Edits to a minibinder against a Longimicrobium SseB domain protein

The target is an SseB protein N-terminal domain-containing protein from Longimicrobium.

Target sequence: MNNPEDGNRSDATDAIRAARAGTLPVEQMLSTLLAAKVSVPLAEPPVMEGARMLSWKPATVTRDTDGEQFIVVFTDDKLDGQYAKWRPEYPIRLRVGGDWLMTVLPAGHGIIFNLGGGEILFEWSARDIQAYPTGRQA

Starting binder sequence: MYKVKTSVGFASKYVDEYDEENFKTVFELFYEVKDEEELYKLLKETLERFGFDVDIDDIEPTIYAFKDEYIIKFEIEKVEEQ

A model of the two together, with the target as the first chain:
Amino acid sequence: MNNPEDGNRSDATDAIRAARAGTLPVEQMLSTLLAAKVSVPLAEPPVMEGARMLSWKPATVTRDTDGEQFIVVFTDDKLDGQYAKWRPEYPIRLRVGGDWLMTVLPAGHGIIFNLGGGEILFEWSARDIQAYPTGRQA
Amino acid sequence: MYKVKTSVGFASKYVDEYDEENFKTVFELFYEVKDEEELYKLLKETLERFGFDVDIDDIEPTIYAFKDEYIIKFEIEKVEEQ
């Protein structure tokens, strides 16, 4: 898994850690995540029309406090592998750029990066995603 | 066990055959399946979900399927059973 295109995934984990530690602006972390390749556990292959994803079944979690749903996404290979063992009903990994993921994200869903990761976990609510300016310059 | 990497993308409209330089991947899917029967099922299901109506007769390390400008590339690795 040492692919030159994978280097952005390592940078994305470092960006989350730095932002969580207060040493990187959140906006820079988000820009890095959108430029990185990330991994999404899926239950089955998506339904496609050409290159357009018509439907898909990503792993989700629900926040107890308000019922908000989050798509489970990984930038860290170790946590991704642990998740595969924990939830074998999601055996498939969709690997995409973060920016492409935003184009297929179900309305009203947030994204939770690196579930179970402590200092590298980042929860991006649907409200904050909707507020993120498209075309904003970093 | 088999590891399958599925790349989905499109070719430039000016190529008449697969060329990695002109293949633009939209996304990749990664699967692990236990045996050859599950492998055939996975490949068939993936092709059907992408709108292809083709059978896979033989398992090869690399398999291509084409429809219009869209390309599916399967890269299949048999992993030692533990």
């Amino acid at each position: 898994m040492n692919n030159p295109e994978d280097g952005n995934r390592s940078d994305a984990t470092d960006a989350i850690r730095a932002a969580r530690a207060g040493t990187l602006p959140v906006e820079q972390m988000l820009s890095t995540l959108l430029a990185a390749k990330v991994s999404v556990p899926l239950a089955e292959p998506p339904v496609m029309e050409g290159a357009r994803m018509l439907s898909w079944k990503p792993a989700t979690v629900t926040r107890d406090t308000d019922g908000e749903q989050f798509i489970v996404v990984f930038t860290d290979d170790k946590l991704d592998g642990q998740y595969a063992k924990w939830r074998p009903e999601y055996p498939i990994r969709l690997r995409v750029g973060g920016d492409w993921l935003m184009t297929v994200l179900p309305a009203g869903h947030g994204i939770i990066f690196n579930l179970g990761g402590g200092e590298i976990l980042f929860e991006w609510s649907a409200r904050d995603i909707q507020a993120y300016p498209t075309g904003r310059q970093a | 066990m088999y590891k399958v990497k599925t790349s989905v993308g499109f070719a430039s409209k000016y190529v008449d055959e697969y060329d990695e330089e002109n293949f633009k991947t939209v996304f990749e899917l990664f699967y692990e399946v236990k045996d050859e029967e599950e492998l055939y099922k996975l490949l068939k299901e993936t092709l059907e979900r992408f709108g292809f109506d083709v059978d896979i007769d033989d398992i090869e390390p690399t398999i291509y399927a084409f429809k219009d400008e869209y390309i599916i590339k399967f890269e299949i690795e048999k992993v030692e059973e533990q």

All structures and effects on binding described here come from computation, and none has been measured.

The first step applies R49L/F50M to helix 1 of the starting binder, replacing a charged side chain and an aromatic one with nonpolar chains. The starting binder has no reliable placement on the target, so neither old residue has contacts to report. The variant ranks worse, and the starting sequence remains the parent, the design on which the next edits are made. The variant cannot be placed reliably either, which leaves the difference unexplained.

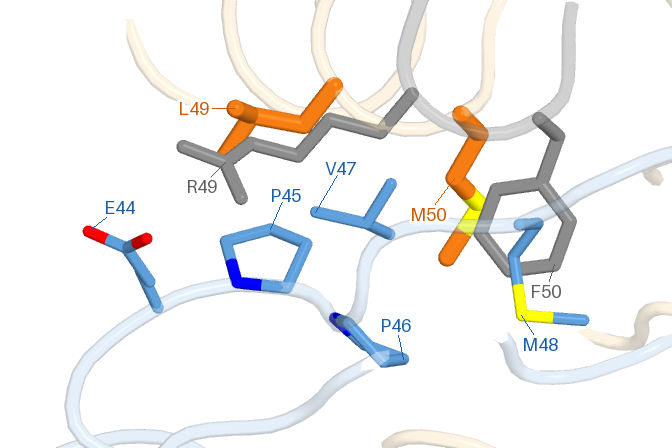
R49L/F50M near target E44, P45, P46, V47 and M48, with old side chains in gray, new ones in orange and target residues in blue. Only one of the repeated predictions is pictured each time, with dashes for its possible hydrogen bonds; a bond that most other predictions lack is treated as absent in the text.

Step 2 makes Y70T in binder strand 4, exchanging a large aromatic residue, whose contacts are likewise undefined, for a small β-branched one. Predicted binding is improved, and the variant becomes the parent. The binder now takes a defined position, with T70 just grazing target G50. Threonine suits β-strands, and its smaller size may let this part of the binder settle beside the target loop.

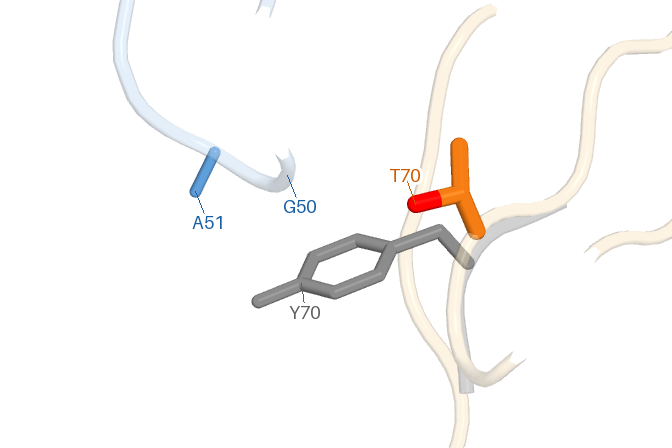
Y70T beside target G50 and A51.

In step 3, E28A/Y31R alters binder strand 2. In the parent, E28 shares a main-chain hydrogen bond with target R95, and Y31 rests against target I92. Predicted binding is much weaker, and the edits are discarded. No dependable arrangement of the complex remains. Alanine can in principle keep a backbone bond but favors helices over strands, while arginine brings a charge to a nonpolar contact. Either edit could be responsible.

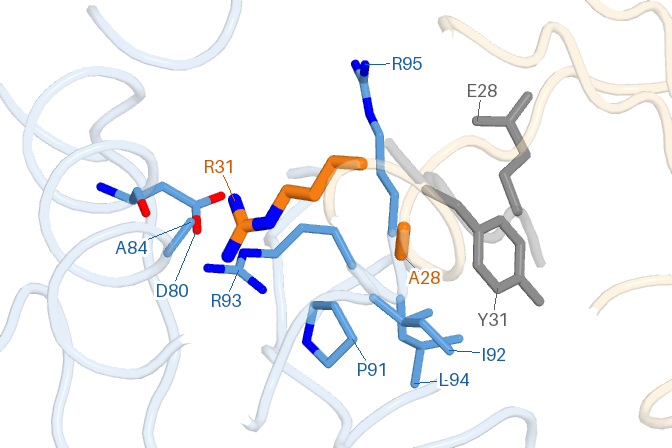
E28A/Y31R overlaid on the parent's pose, with target residues including P91, I92, R93, L94 and R95.

Step 4 tests E28R/F50W, reversing the charge of the residue whose backbone pairs with target R95 and enlarging the helix 1 ring that lies against target P46 and M48. The pair is predicted to destabilize the complex greatly and is not kept. The binder's position becomes uncertain. Tryptophan may be too large for the space, or the new arginine may be repelled by target R95.

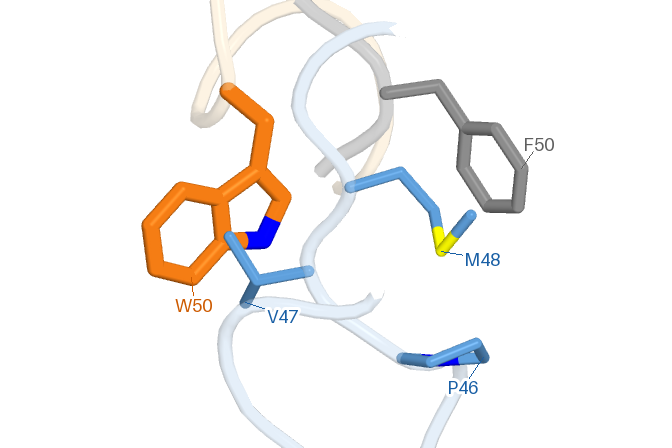
F50W superimposed on the parent's pose, with target P46, V47 and M48.

Step 5 introduces L29I/E32Q in strand 2. Binder L29 sits among target P46, I92 and L94, whereas binder E32 has no persistent contact with the target. Predicted binding is reduced, so the parent stands. The variant has no well-defined binding mode. Isoleucine branches closer to the backbone than leucine and may fit this nonpolar patch less well, although an effect of losing the charge at position 32 cannot be excluded.

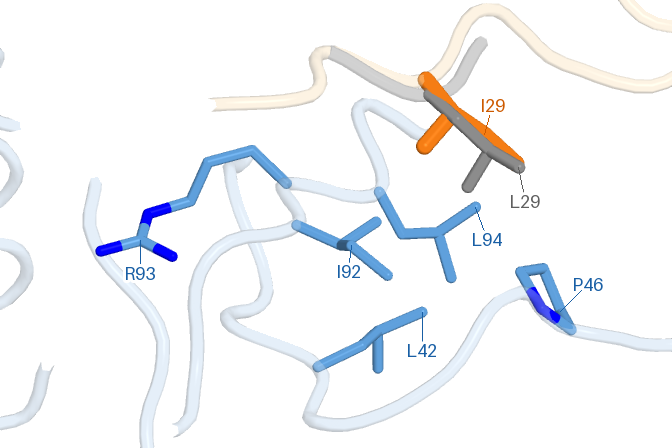
L29I among target L42, P46, I92, R93 and L94.

Step 6 makes T46I in helix 1, where the binder's threonine only brushes target P45. Predicted binding is much stronger, and the edit is carried forward alongside Y70T. I46 now packs against the proline ring. Replacing a hydroxyl with a larger hydrocarbon group probably gives that ring a better nonpolar partner, and isoleucine is also somewhat more favorable in a helix. A close approach between two negative charges, binder E45 and target E44, also disappears, though its importance is unclear.

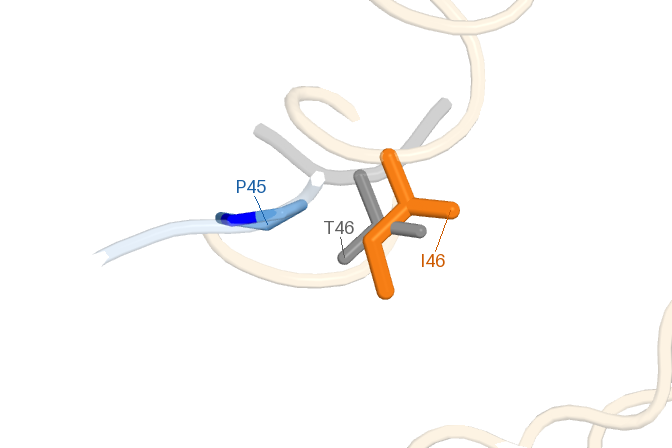
T46I next to target P45.

In step 7, L29F puts an aromatic ring in place of the strand 2 leucine that contacts target P46, I92 and L94. The variant ranks far worse and is dropped. It can no longer be positioned with confidence. Because the edit is made alone and keeps the residue hydrophobic, size or shape is the likely problem. Together with the earlier isoleucine variant, it suggests that this patch is closely matched to leucine.

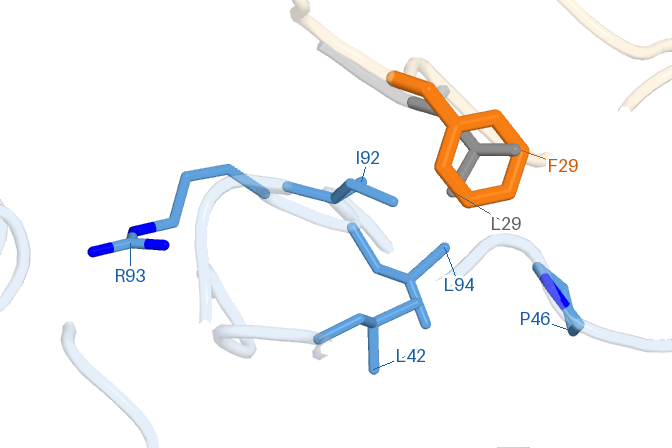
L29F with target L42, P46, I92, R93 and L94.

Step 8 places G51K in the binder loop after helix 1, at a glycine with no lasting target contact. Predicted binding is weaker, and the glycine stays. The lysine makes only glancing contact with target V47, M48 and L54, while binder F27 loses its packing against target M53. Glycine may allow a loop conformation that lysine disfavors, and the marginal new contacts apparently do not make up for the disturbance elsewhere.

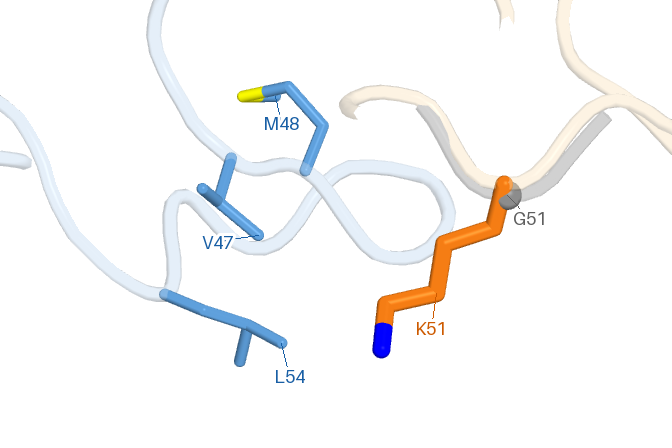
G51K near target V47, M48 and L54.

Step 9 lengthens a strand 2 side chain with V26L. The parent's valine lies against W100, on a helix of the target. The edit is predicted to destabilize the complex and is not retained. L26 contacts target A51 instead of the tryptophan. Trading a broad aromatic surface for a small alanine probably buries less nonpolar area, and leucine is also less inclined than valine to form a strand.

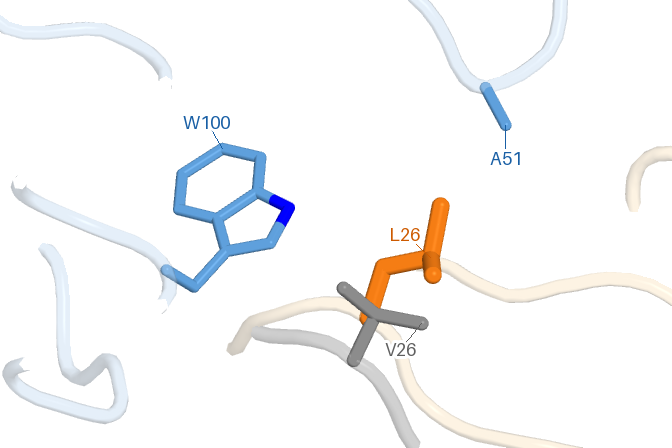
V26L with target A51 and W100.

Step 10 combines F10Y/Y31F, adding a hydroxyl to one ring and removing it from another. Binder F10, in strand 1, covers target G50 and A51, and binder Y31 touches target P45 and I92 in the current parent. Predicted binding is greatly reduced, and the parent is unchanged. The model yields no trustworthy placement. A hydroxyl at position 10 could be hard to accommodate against the target loop, but this step does not separate the edits.

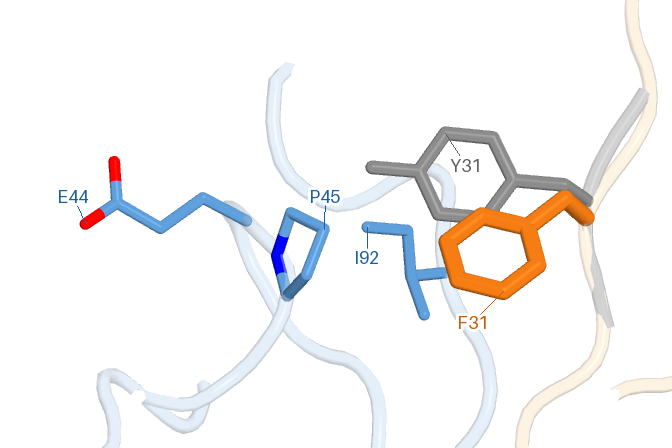
Y31F beside target E44, P45 and I92.

Step 11 tests Y31F/R49N. Binder Y31 again starts against target P45 and I92. Binder R49 packs along target E44, P45 and V47, forms a salt bridge with E44, hydrogen bonds to the backbone of P45, and shares a main-chain bond with target M48. The variant ranks better, and both edits pass into the parent. N49 keeps both hydrogen bonds and the V47 contact but gives up the salt bridge, while F31 packs against I92 alone. Binder L42 now reaches target P45, and binder E45 again lies near the like charge of target E44. The shorter asparagine may let helix 1 seat more snugly, though this comparison alone cannot apportion the gain.

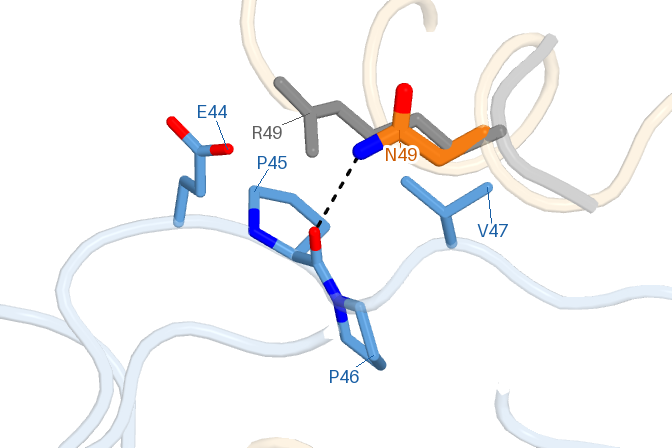
R49N alongside target E44, P45, P46 and V47.

In step 12, F27Y/F30M changes two rings on strand 2. Binder F27 is nestled among target M48, M53, L94, V96 and W100, and binder F30 pairs its backbone with target R93 while leaning on R95. Predicted binding is much weaker, and neither edit is kept. M30 preserves the backbone bond and touches both arginines, but Y27 loses target M53, and binder F50 loses target P46. A polar hydroxyl in a hydrophobic pocket is a plausible cause, although the methionine may also contribute.

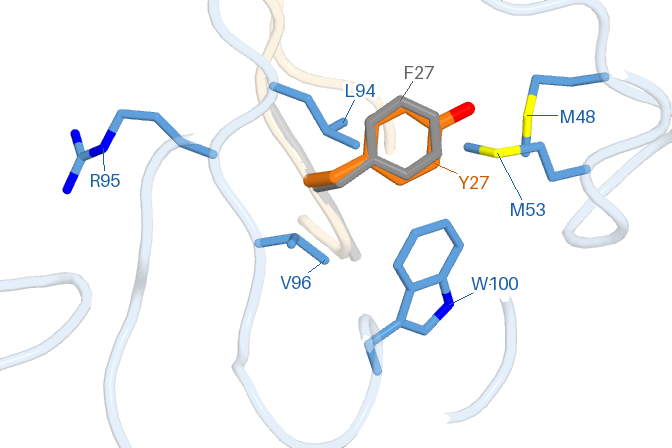
F27Y among target M48, M53, L94, R95, V96 and W100.

Step 13 makes T70F at the strand 4 threonine that lightly touches target G50. Predicted binding is reduced, and threonine is retained. The new ring packs against target G50 and A51, but binder F10 loses its contact with G50. The two rings seem to compete for the same small loop surface, which could also explain why the original tyrosine at position 70 fares worse than threonine.

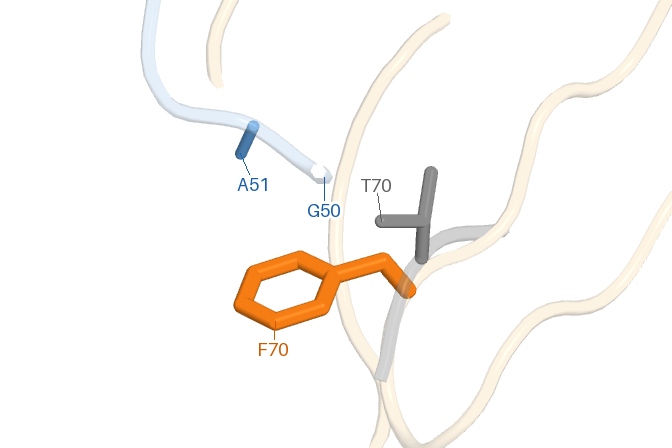
T70F next to target G50 and A51.

Step 14 applies L42M to binder helix 1, where the leucine rests on target P45. The edit is predicted to destabilize the complex severely and is rejected. With no settled pose for the variant, the contacts offer no explanation for so large an effect from a conservative exchange. The branched leucine may support both the proline contact and the packing of the helix in a way that flexible methionine does not.

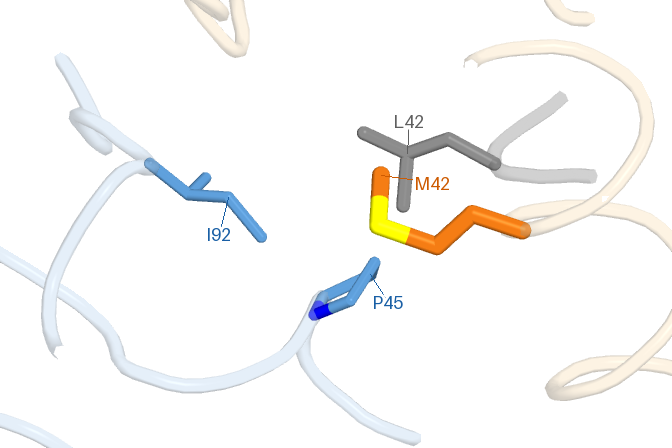
Binder L42M with target P45 and I92.

In step 15, N49R returns the original arginine while leaving F31 in place. The parent's asparagine contacts target V47 and has hydrogen bonds to the backbone at target P45 and M48. The variant ranks worse, so N49 stays. Arginine keeps those interactions and restores the salt bridge with target E44. Binder F31 gains target P45, and binder E45 is no longer close to E44. However, binder L29 loses target I92, and binder L42 loses target P45. This step isolates a preference for asparagine and suggests that the packing of the two leucines matters more than the apparently better charge pairing.

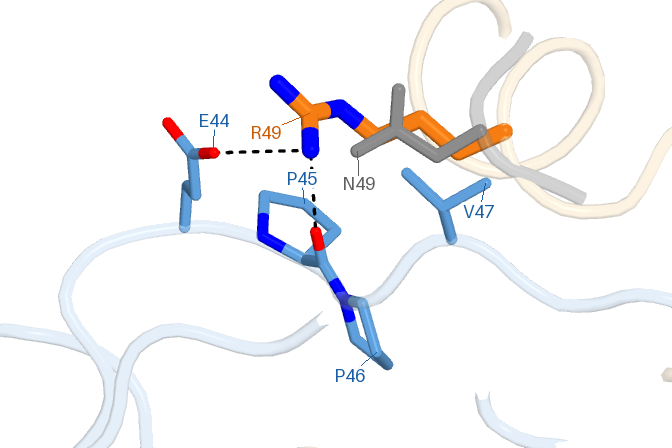
N49R alongside target E44, P45, P46 and V47.

Step 16 tests F27L/L42M. Binder F27 occupies the pocket formed by target M48, M53, L94, V96 and W100, and binder L42 contacts target P45. Predicted binding is sharply reduced, and the parent is kept. The binder has no reliable position on the target. Leucine may underfill the pocket, but L42M alone already causes a large loss, so the result says little about F27L itself.

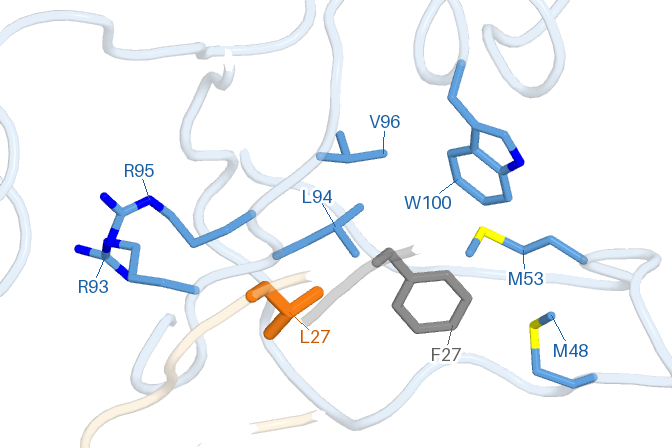
F27L overlaid on the parent's pose, with target M48, M53, R93, L94, R95, V96 and W100.

Step 17 makes L42E/I46L, changing two helix 1 residues that both press against target P45. The variant ranks far worse and is set aside. Its binding mode is unresolved. Glutamate puts a negative charge into a nonpolar contact near target E44, and leucine at position 46 may meet the proline differently from isoleucine. The charge seems the likelier cause, but neither edit is tested alone.

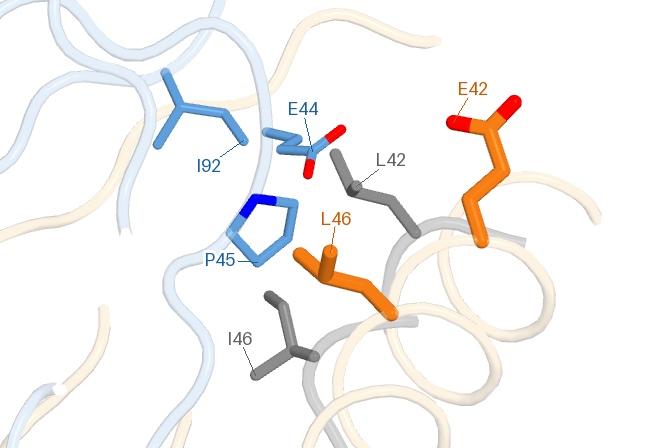
L42E/I46L superimposed on the parent's pose, with target E44, P45 and I92.

The best design overall is the parent established in step 11, which carries Y31F/T46I/R49N/Y70T. It ranks far better than the starting binder and has a confidently predicted interface.

Final binder sequence: MYKVKTSVGFASKYVDEYDEENFKTVFELFFEVKDEEELYKLLKEILENFGFDVDIDDIEPTIYAFKDETIIKFEIEKVEEQ

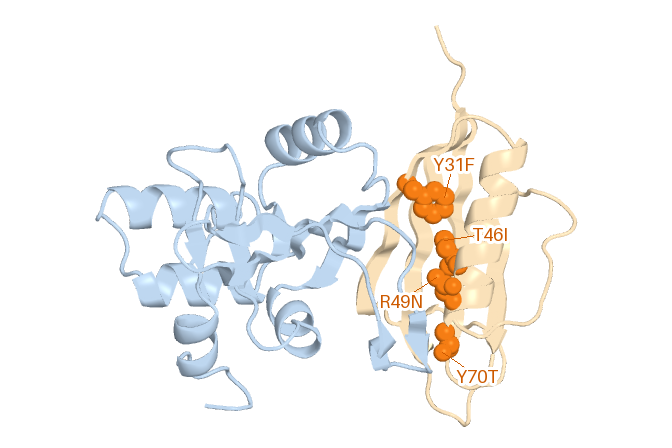
The whole final complex, with the target in pale blue, the binder in pale orange and the side chains that differ from the start as orange spheres.

The predictions favor a binder that pairs a strand with the target's strand and surrounds that pairing with closely fitted nonpolar side chains. Binder E28 and F30 supply main-chain hydrogen bonds to target R95 and R93. Phenylalanine at binder position 27 fills the pocket of target M48, M53, L94, V96 and W100, and leucine at 29 fits among target P46, I92 and L94. At either end of this stretch, valine at 26 meets target W100 and an aromatic ring at 31 meets target I92.

Along the target segment from P45 to A51, the favored binder has leucine at 42 and isoleucine at 46 against P45, asparagine at 49 hydrogen bonding to the target backbone, and phenylalanine at 50 against P46 and M48. Target G50 and A51 appear best covered by binder F10, with a small residue such as threonine at 70 leaving it room.

Single edits argue against larger side chains at binder positions 26, 29 and 70, methionine at 42, lysine in place of G51, and arginine at 49 despite its salt bridge. Paired edits suggest, less firmly, avoiding hydroxyls on the rings at 10 and 27 and charges at 31 and 42. In these models, a new contact is generally a poor trade when it costs existing hydrophobic packing.